# Reading the interface between a minibinder and a bacterial peptidase

The target is a peptidase from Gammaproteobacteria. Its site is mostly helical, with exposed hydrophobic side chains bordered by acidic and amide groups.

Target sequence: MSDAVKSNVIQHVQQWLEDVVIGLNLCPFAAKPNRNKQIKIHVCETKSEEQLLEDIYQQIVILDDTSPEELETTLVAAPNLFEHFDDYNQFLNLVDALIIQTGKEGTYQIASFHPDYCFHGTQPDDAENLTNRSPYPIFHLIREASMEKVLKHYPDPEGIPERNIECVEGLSPEQIRKLFPFLIK

Starting binder: MEIYKLGNFEARLEENKDGEYALVLYRDGVKVLEIKLSSSNKKKYEKYFEQFKILIRVLLRIEER

Predicted structure:
């Protein structure tokens, strides 16, 4: 995949991060690292699930070896895998198992995003799914300690999912087209 | 009967007492991952088995470092 295509993926993810994730305040963790240029967008161009799982582990190792001031968090984008959400969602089980089996449970967590994200028990066109819809399949590698610090001072952290759902359910069709241009097929 | 063993890992097709099947991965006899096979997903059995092999290979390479 050319450098131009990879650069386009980074640009799309960065725009989504700024306009949707931060702009709609869907993730209280994201704004400060983004302002401080502490977010890495890592594009994994492979078509191999095995190579992607290995790459995810390598990005965790990089986070282990790098101070939060230099690298707070990483978004791993997989533009050439998981056309179907069900395949992405099943693969998350492998990522979760990897984190547990390598002793990283409690140190890192994964936030999941996909263009066709569908929460269990919802219909695909339910607006609440927009909270996790992204331009590409994404694995967001989050330091647990950093999330705890943010949430310690955040009002009603357990209410975040419901407030996010209320936010996206209030969007007009025009707002959705503007904020989620990657969903227009 | 489907059993795949490599190192300290074992992937098994298991049947519960209700006749339902699951694909289960063990490490040193402790469950690591389980996929319950329903009518909607059992046709993906070969894919799930390959995913277990992927996880095993990655974990073993990590242990060797």
């Amino acid at each position: 995949m050319s450098d131009a295509v990879k650069s386009n993926v980074i640009q799309h993810v960065q725009q989504w991060l700024e306009d949707v994730v931060i702009g709609l305040n869907l993730c209280p963790f994201a704004a400060k690292p983004n302002r401080n240029k502490q977010i890495k967008i890592h594009v994994c161009e492979t078509k191999s699930e095995e190579q992607l799982l290995e790459d995810i582990y390598q990005q965790i190792v990089i986070l282990d070896d790098t101070s939060p001031e230099e690298l707070e968090t990483t978004l791993v984008a997989a533009p050439n895998l998981f056309e179907h959400f069900d395949d992405y969602n099943q693969f998350l089980n492998l990522v979760d198992a990897l984190i547990i089996q390598t002793g990283k449970e409690g140190t890192y967590q994964i936030a999941s995003f996909h263009p066709d994200y569908c929460f269990h028990g919802t219909q695909p066109d339910d607006a609440e799914n927009l909270t996790n819809r992204s331009p590409y399949p994404i694995f967001h590698l989050i330091r647990e300690a950093s999330m705890e610090k943010v949430l310690k001072h955040y009002p009603d952290p357990e209410g975040i999912p419901e407030r996010n759902i209320e936010c996206v359910e209030g969007l007009s069709p025009e707002q959705i087209r503007k904020l989620f241009p990657f969903l227009i097929k | 009967m489907e059993i795949y063993k490599l190192g300290n890992f074992e992937a098994r097709l298991e049947e519960n007492k209700d006749g339902e099947y699951a694909l289960v991965l063990y490490r040193d006899g402790v469950k690591v991952l389980e996929i319950k096979l329903s009518s909607s997903n059992k046709k993906k059995y070969e894919k799930y088995f390959e995913q277990f092999k992927i996880l095993i290979r990655v974990l073993l390479r990590i242990e060797e470092r």

The 65-residue binder met this surface with a helix and neighboring strands. Each mutant was built on, and compared with, the best design so far, called the template. All structures and outcomes here were computed, and none was measured.

## The helix end and the strand edge

The mutation p.Ile62Trp replaced a late helix residue that lay against target Tyr57 and Thr102. The mutant ranked worse. Tryptophan reached target Glu54, Gln58 and Val61 and kept Tyr57, but left Thr102, perhaps being too large for isoleucine's niche.

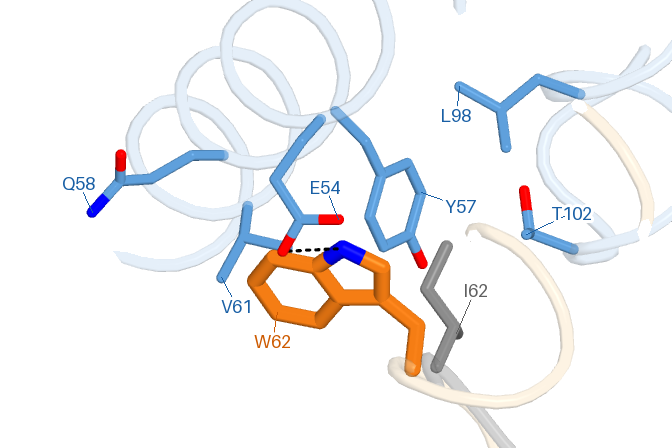
Binder p.Ile62Trp near target Glu54, Tyr57 and Thr102, with the old side chain gray, the new one orange and target residues blue. In every panel, a dashed line is a polar contact in that particular model; the discussion ignores those that don't recur across predictions.

In p.Arg27Lys + p.Arg57Val, the first arginine, on a strand, had hydrogen-bonded to target Gln101, and the second, on the helix, had formed a salt bridge with target Glu50. Predicted affinity fell. Both replacements only grazed those partners, so either lost polar interaction could have been responsible.

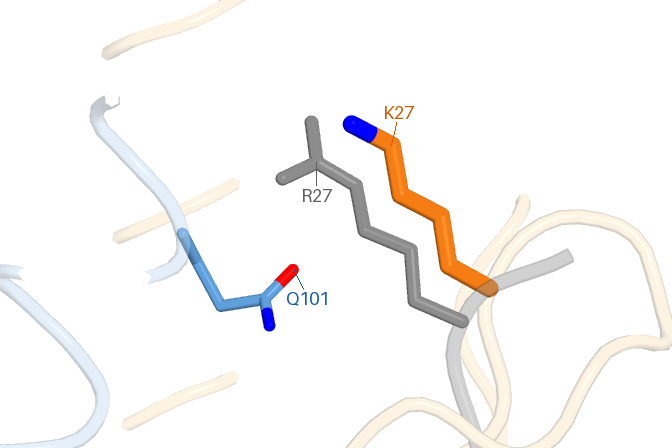
Binder p.Arg27Lys beside target Gln101.

Next, p.Leu55Met + p.Ile62Val altered helix residues touching target Leu98 and the Tyr57/Thr102 pair, respectively. The calculation disfavored it. Methionine shifted to target Leu94 and Ala97, while the shorter valine retained only Tyr57. Poorer packing at either position was plausible.

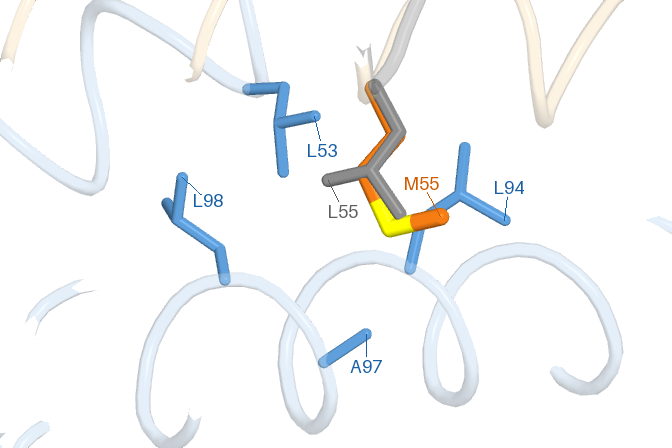
Binder p.Leu55Met among target Leu53, Leu94, Ala97 and Leu98.

The strand mutation p.Leu33Glu changed a residue resting on target Asn93. Predicted affinity rose, and this mutant became the template. Glutamate lay along target Ala97 and Ile100 and hydrogen-bonded to Gln101, while binder Leu25 also reached Gln101. Its methylene groups and carboxylate apparently suited this partly greasy, partly polar edge.

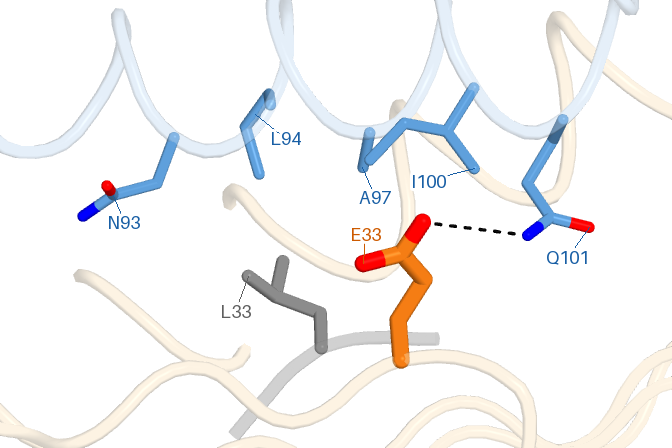
Binder p.Leu33Glu near target Asn93, Ala97, Ile100 and Gln101.

With p.Ile62Phe, an aromatic ring replaced the isoleucine contacting target Tyr57 and Thr102. This was predicted to be damaging. Phenylalanine kept only Tyr57, and binder Arg65 lost its salt bridge to target Glu54. Every replacement at 62 had given up Thr102, suggesting that isoleucine's shape mattered.

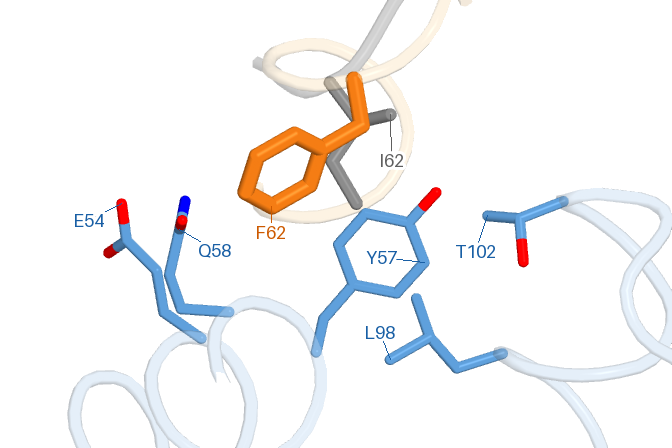
Binder p.Ile62Phe near target Glu54, Tyr57 and Thr102.

## The body of the helix

The pair p.Ile54Ala + p.Ile56Val shortened two helix residues. Binder Ile54 had touched target Glu49, Glu50 and Leu53, whereas Ile56 had no lasting target contact. The mutant ranked better, and both mutations entered the template. Alanine touched only Glu50, Val56 stayed off the target, and binder Leu55 exchanged target Ala97 for Leu53. Less bulk beside the glutamates may have helped the helix settle, though neither mutation was tested alone.

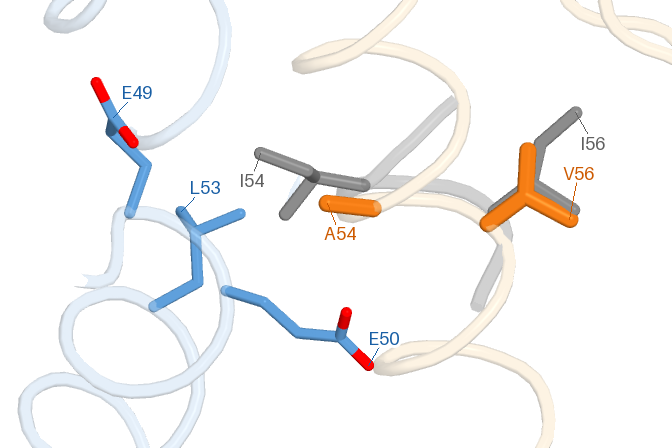
Binder p.Ile54Ala + p.Ile56Val, shown with target Glu49, Glu50 and Leu53.

Before p.Val58Tyr, the binder's valine sat against target Glu50 and Leu53. Predicted affinity dropped. Tyrosine instead met target Glu54, Tyr57 and Leu98, while binder Leu59 lost Leu98 and binder Arg61 lost its salt bridge to Glu50. The ring probably crowded its neighbors.

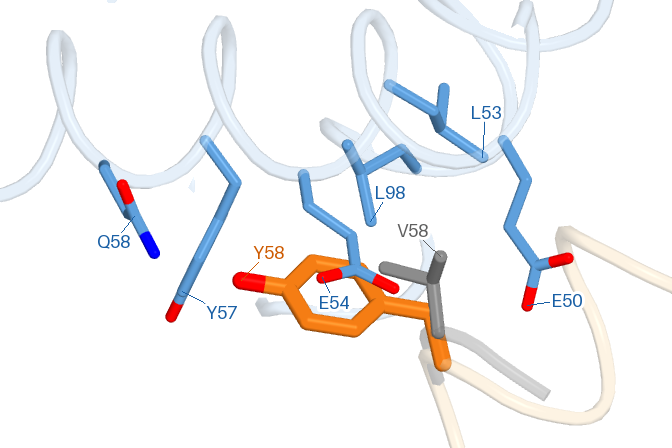
Binder p.Val58Tyr among target Glu50, Leu53, Glu54, Tyr57 and Leu98.

Earlier in the helix, p.Tyr48Val removed a side chain that hydrogen-bonded to target Asp87 and leaned on Asp87 and Gln90. The change was disfavored. Valine kept only Gln90, and binder Lys44 also lost its salt bridge to Asp87. Tyrosine's reach and hydroxyl seemed to secure this end.

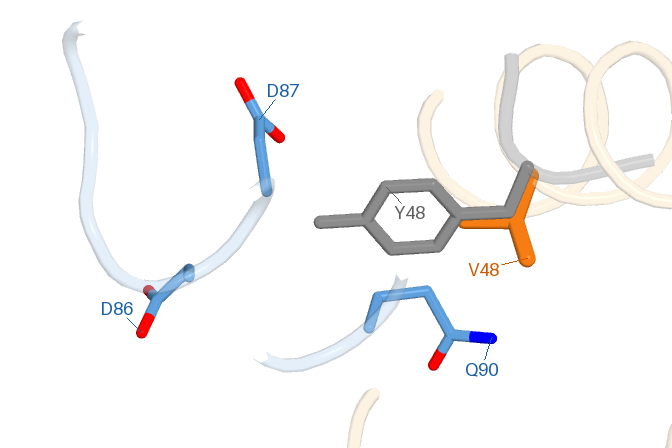
Binder p.Tyr48Val near target Asp86, Asp87 and Gln90.

## The polar rim and adjoining loop

In p.Ile35Asn + p.Gln51Ser, the strand isoleucine had touched target Asn93, and the helix glutamine had hydrogen-bonded to target Glu49. The pair was predicted to be tolerated, and the template stayed. Asparagine still touched Asn93 and serine still bonded to Glu49, which may explain why little changed.

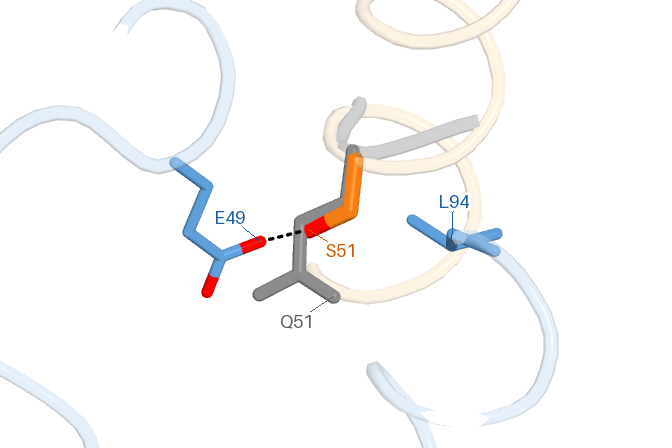
Binder p.Gln51Ser near target Glu49 and Leu94.

The combination p.Ile35Asn + p.Phe52Trp again changed the neighbor of target Asn93, along with a helix phenylalanine resting on target Leu94. It ranked worse. Asparagine gained hydrogen bonds to target Gln90 and Asn93, and tryptophan kept Leu94, so the contacts did not explain the decline.

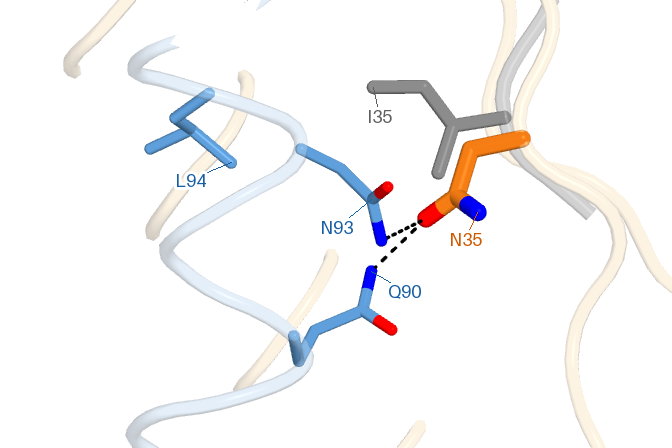
Binder p.Ile35Asn near target Gln90, Asn93 and Leu94.

The loop mutation p.Ser40Arg replaced a serine with no persistent target contact. Predicted affinity held level, and it was not adopted. Arginine formed a salt bridge with target Asp86, but such pairs often add little when exposed to water.

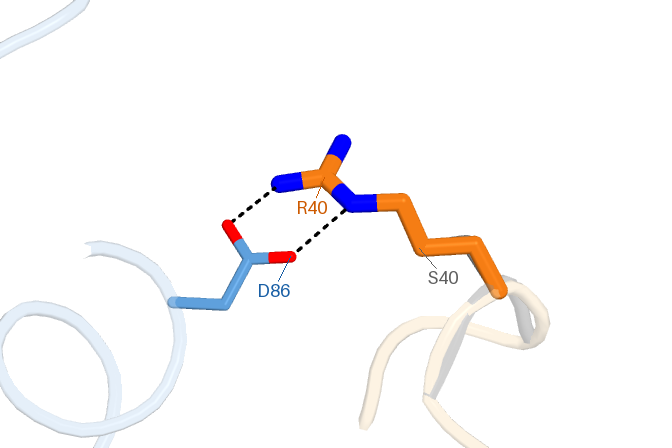
Binder p.Ser40Arg beside target Asp86.

Next door, p.Asn41Glu changed a residue that only brushed target Asp86. It ranked about the same and was set aside. Glutamate merely skimmed target Gln90, consistent with a peripheral position.

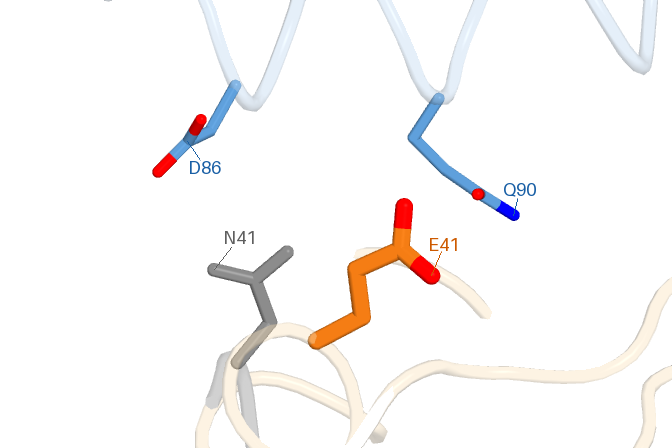
Binder p.Asn41Glu near target Asp86 and Gln90.

The mutant p.Ser40Arg + p.Tyr48Val combined changes to the free loop serine and the tyrosine touching target Asp87 and Gln90. Predicted affinity declined. Arginine found no steady partner, and valine again lost Asp87. Given the single mutants, removing tyrosine was the likely cause.

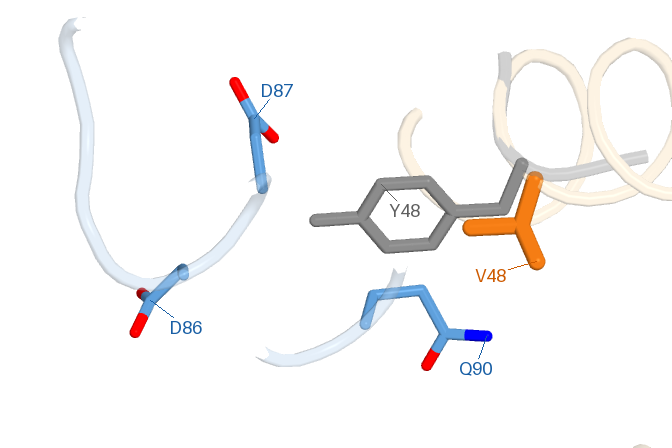
Binder p.Tyr48Val, from the double mutant, near target Asp86, Asp87 and Gln90.

## The leucine patch and its flanks

With p.Leu55Phe, a ring replaced the binder leucine nestled among target Leu53, Leu94 and Leu98. The calculation was indifferent, so leucine remained. Phenylalanine kept those partners and added target Ala97, but binder Leu59 lost Leu98. Gains and losses may have balanced.

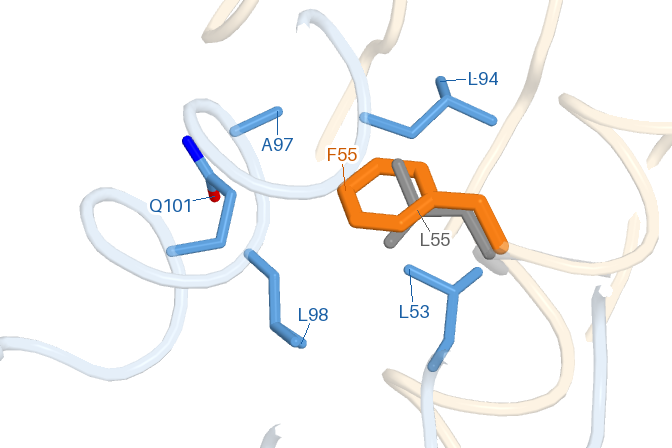
Binder p.Leu55Phe among target Leu53, Leu94, Ala97 and Leu98.

In p.Ala54Arg + p.Leu55Met, the alanine had touched target Glu50 and the leucine had occupied that same patch. Predicted affinity fell sharply. Arginine touched Glu50 without forming a salt bridge, and binder Arg57 lost its packing there. Methionine again gave up target Leu98. Crowding at 54, poorer fit at 55, or both could have contributed.

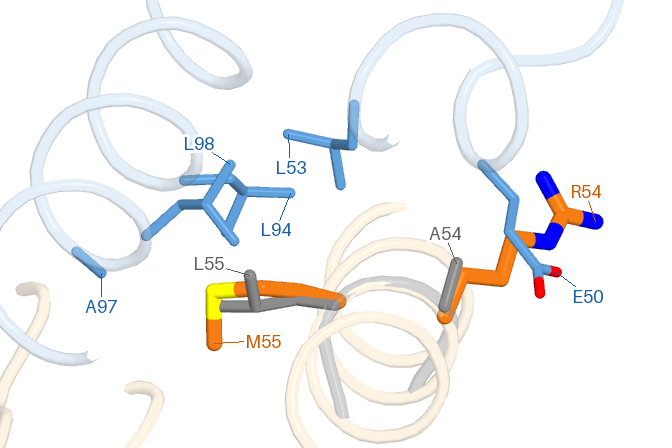
Binder p.Ala54Arg + p.Leu55Met near target Glu50, Leu53, Leu94 and Leu98.

The pair p.Gln51Ser + p.Phe52Trp changed the binder's partners for target Glu49 and Leu94. Its ranking was essentially unchanged, and it was not kept. Serine preserved the hydrogen bond, and tryptophan held Leu94 while adding target Ala97. Each of these mutations, like p.Ile35Asn, had thus been tolerated in some pairing, so the earlier decline with Asn35 and Trp52 may have depended on that combination.

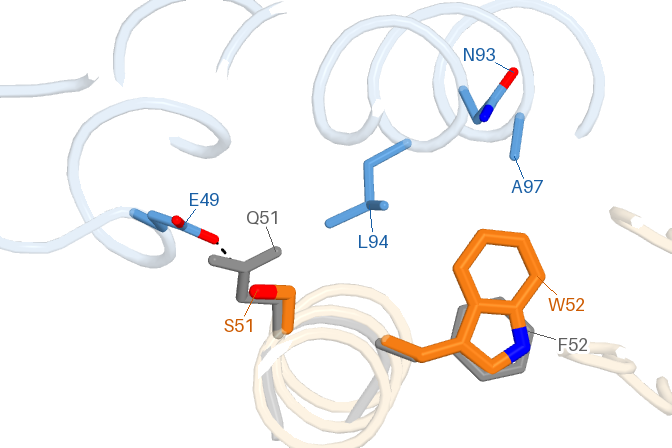
Binder p.Gln51Ser + p.Phe52Trp near target Glu49, Leu94 and Ala97.

In p.Val32Trp + p.Arg65Tyr, the strand valine had touched target Gln101 and the terminal arginine had formed a salt bridge with target Glu54. This was predicted to be damaging. Tryptophan kept Gln101, but tyrosine only grazed target Glu54 and Gln58. The lost charge pair was a plausible cause, though tryptophan's bulk could not be excluded.

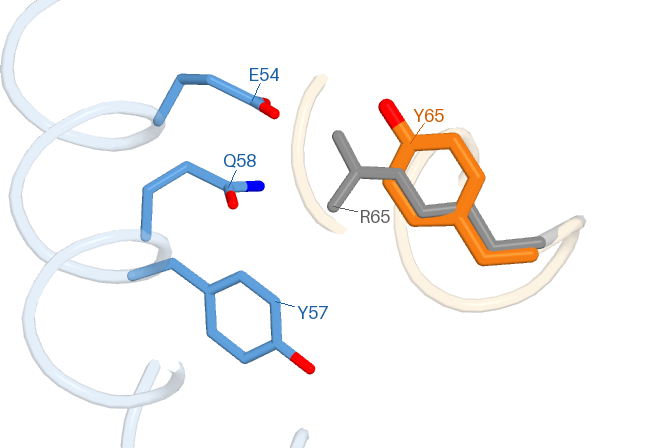
Binder p.Arg65Tyr near target Glu54, Tyr57 and Gln58.

## The interface as a whole

The best design carried p.Leu33Glu + p.Ile54Ala + p.Ile56Val. It ranked far better than the start, with a confidently predicted interface.

Final binder: MEIYKLGNFEARLEENKDGEYALVLYRDGVKVEEIKLSSSNKKKYEKYFEQFKALVRVLLRIEER

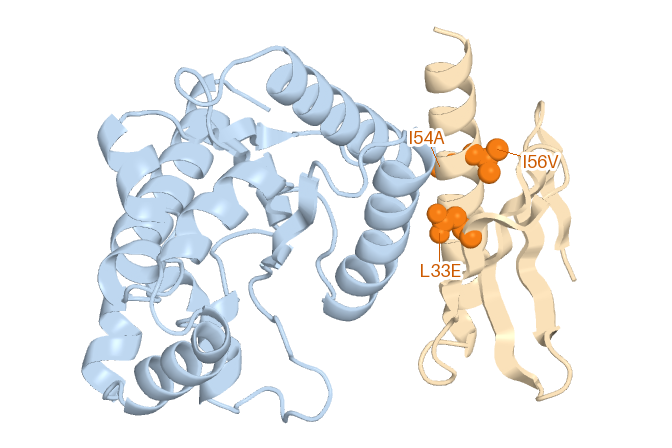
The final complex, with the target pale blue, the binder pale orange and side chains differing from the start as orange spheres.

The predictions favored a snug hydrophobic center over target Leu53, Leu94 and Leu98, supplied by binder Phe52, Leu55, Val58 and Leu59. Position 55 accepted leucine or phenylalanine, and isoleucine at 62 best spanned target Tyr57 and Thr102. The best design also had alanine at 54, introduced together with valine at 56.

Around that center, the calculations favored polar partners: binder Glu33 and Arg27 for target Gln101, Tyr48 with Lys44 and Lys47 for target Asp87, and Arg57, Arg61 and Arg65 for target Glu50 and Glu54. Glutamine or serine at 51 could serve target Glu49, while the loop mutations at 40 and 41 brought no predicted gain.

The predictions argued against aromatic rings at binder positions 58 and 62 and against shortening Tyr48. Less certainly, because the evidence came from paired mutations, they also discouraged methionine at 55, arginine at 54, combining Asn35 with Trp52, and removing the arginines that held the rim.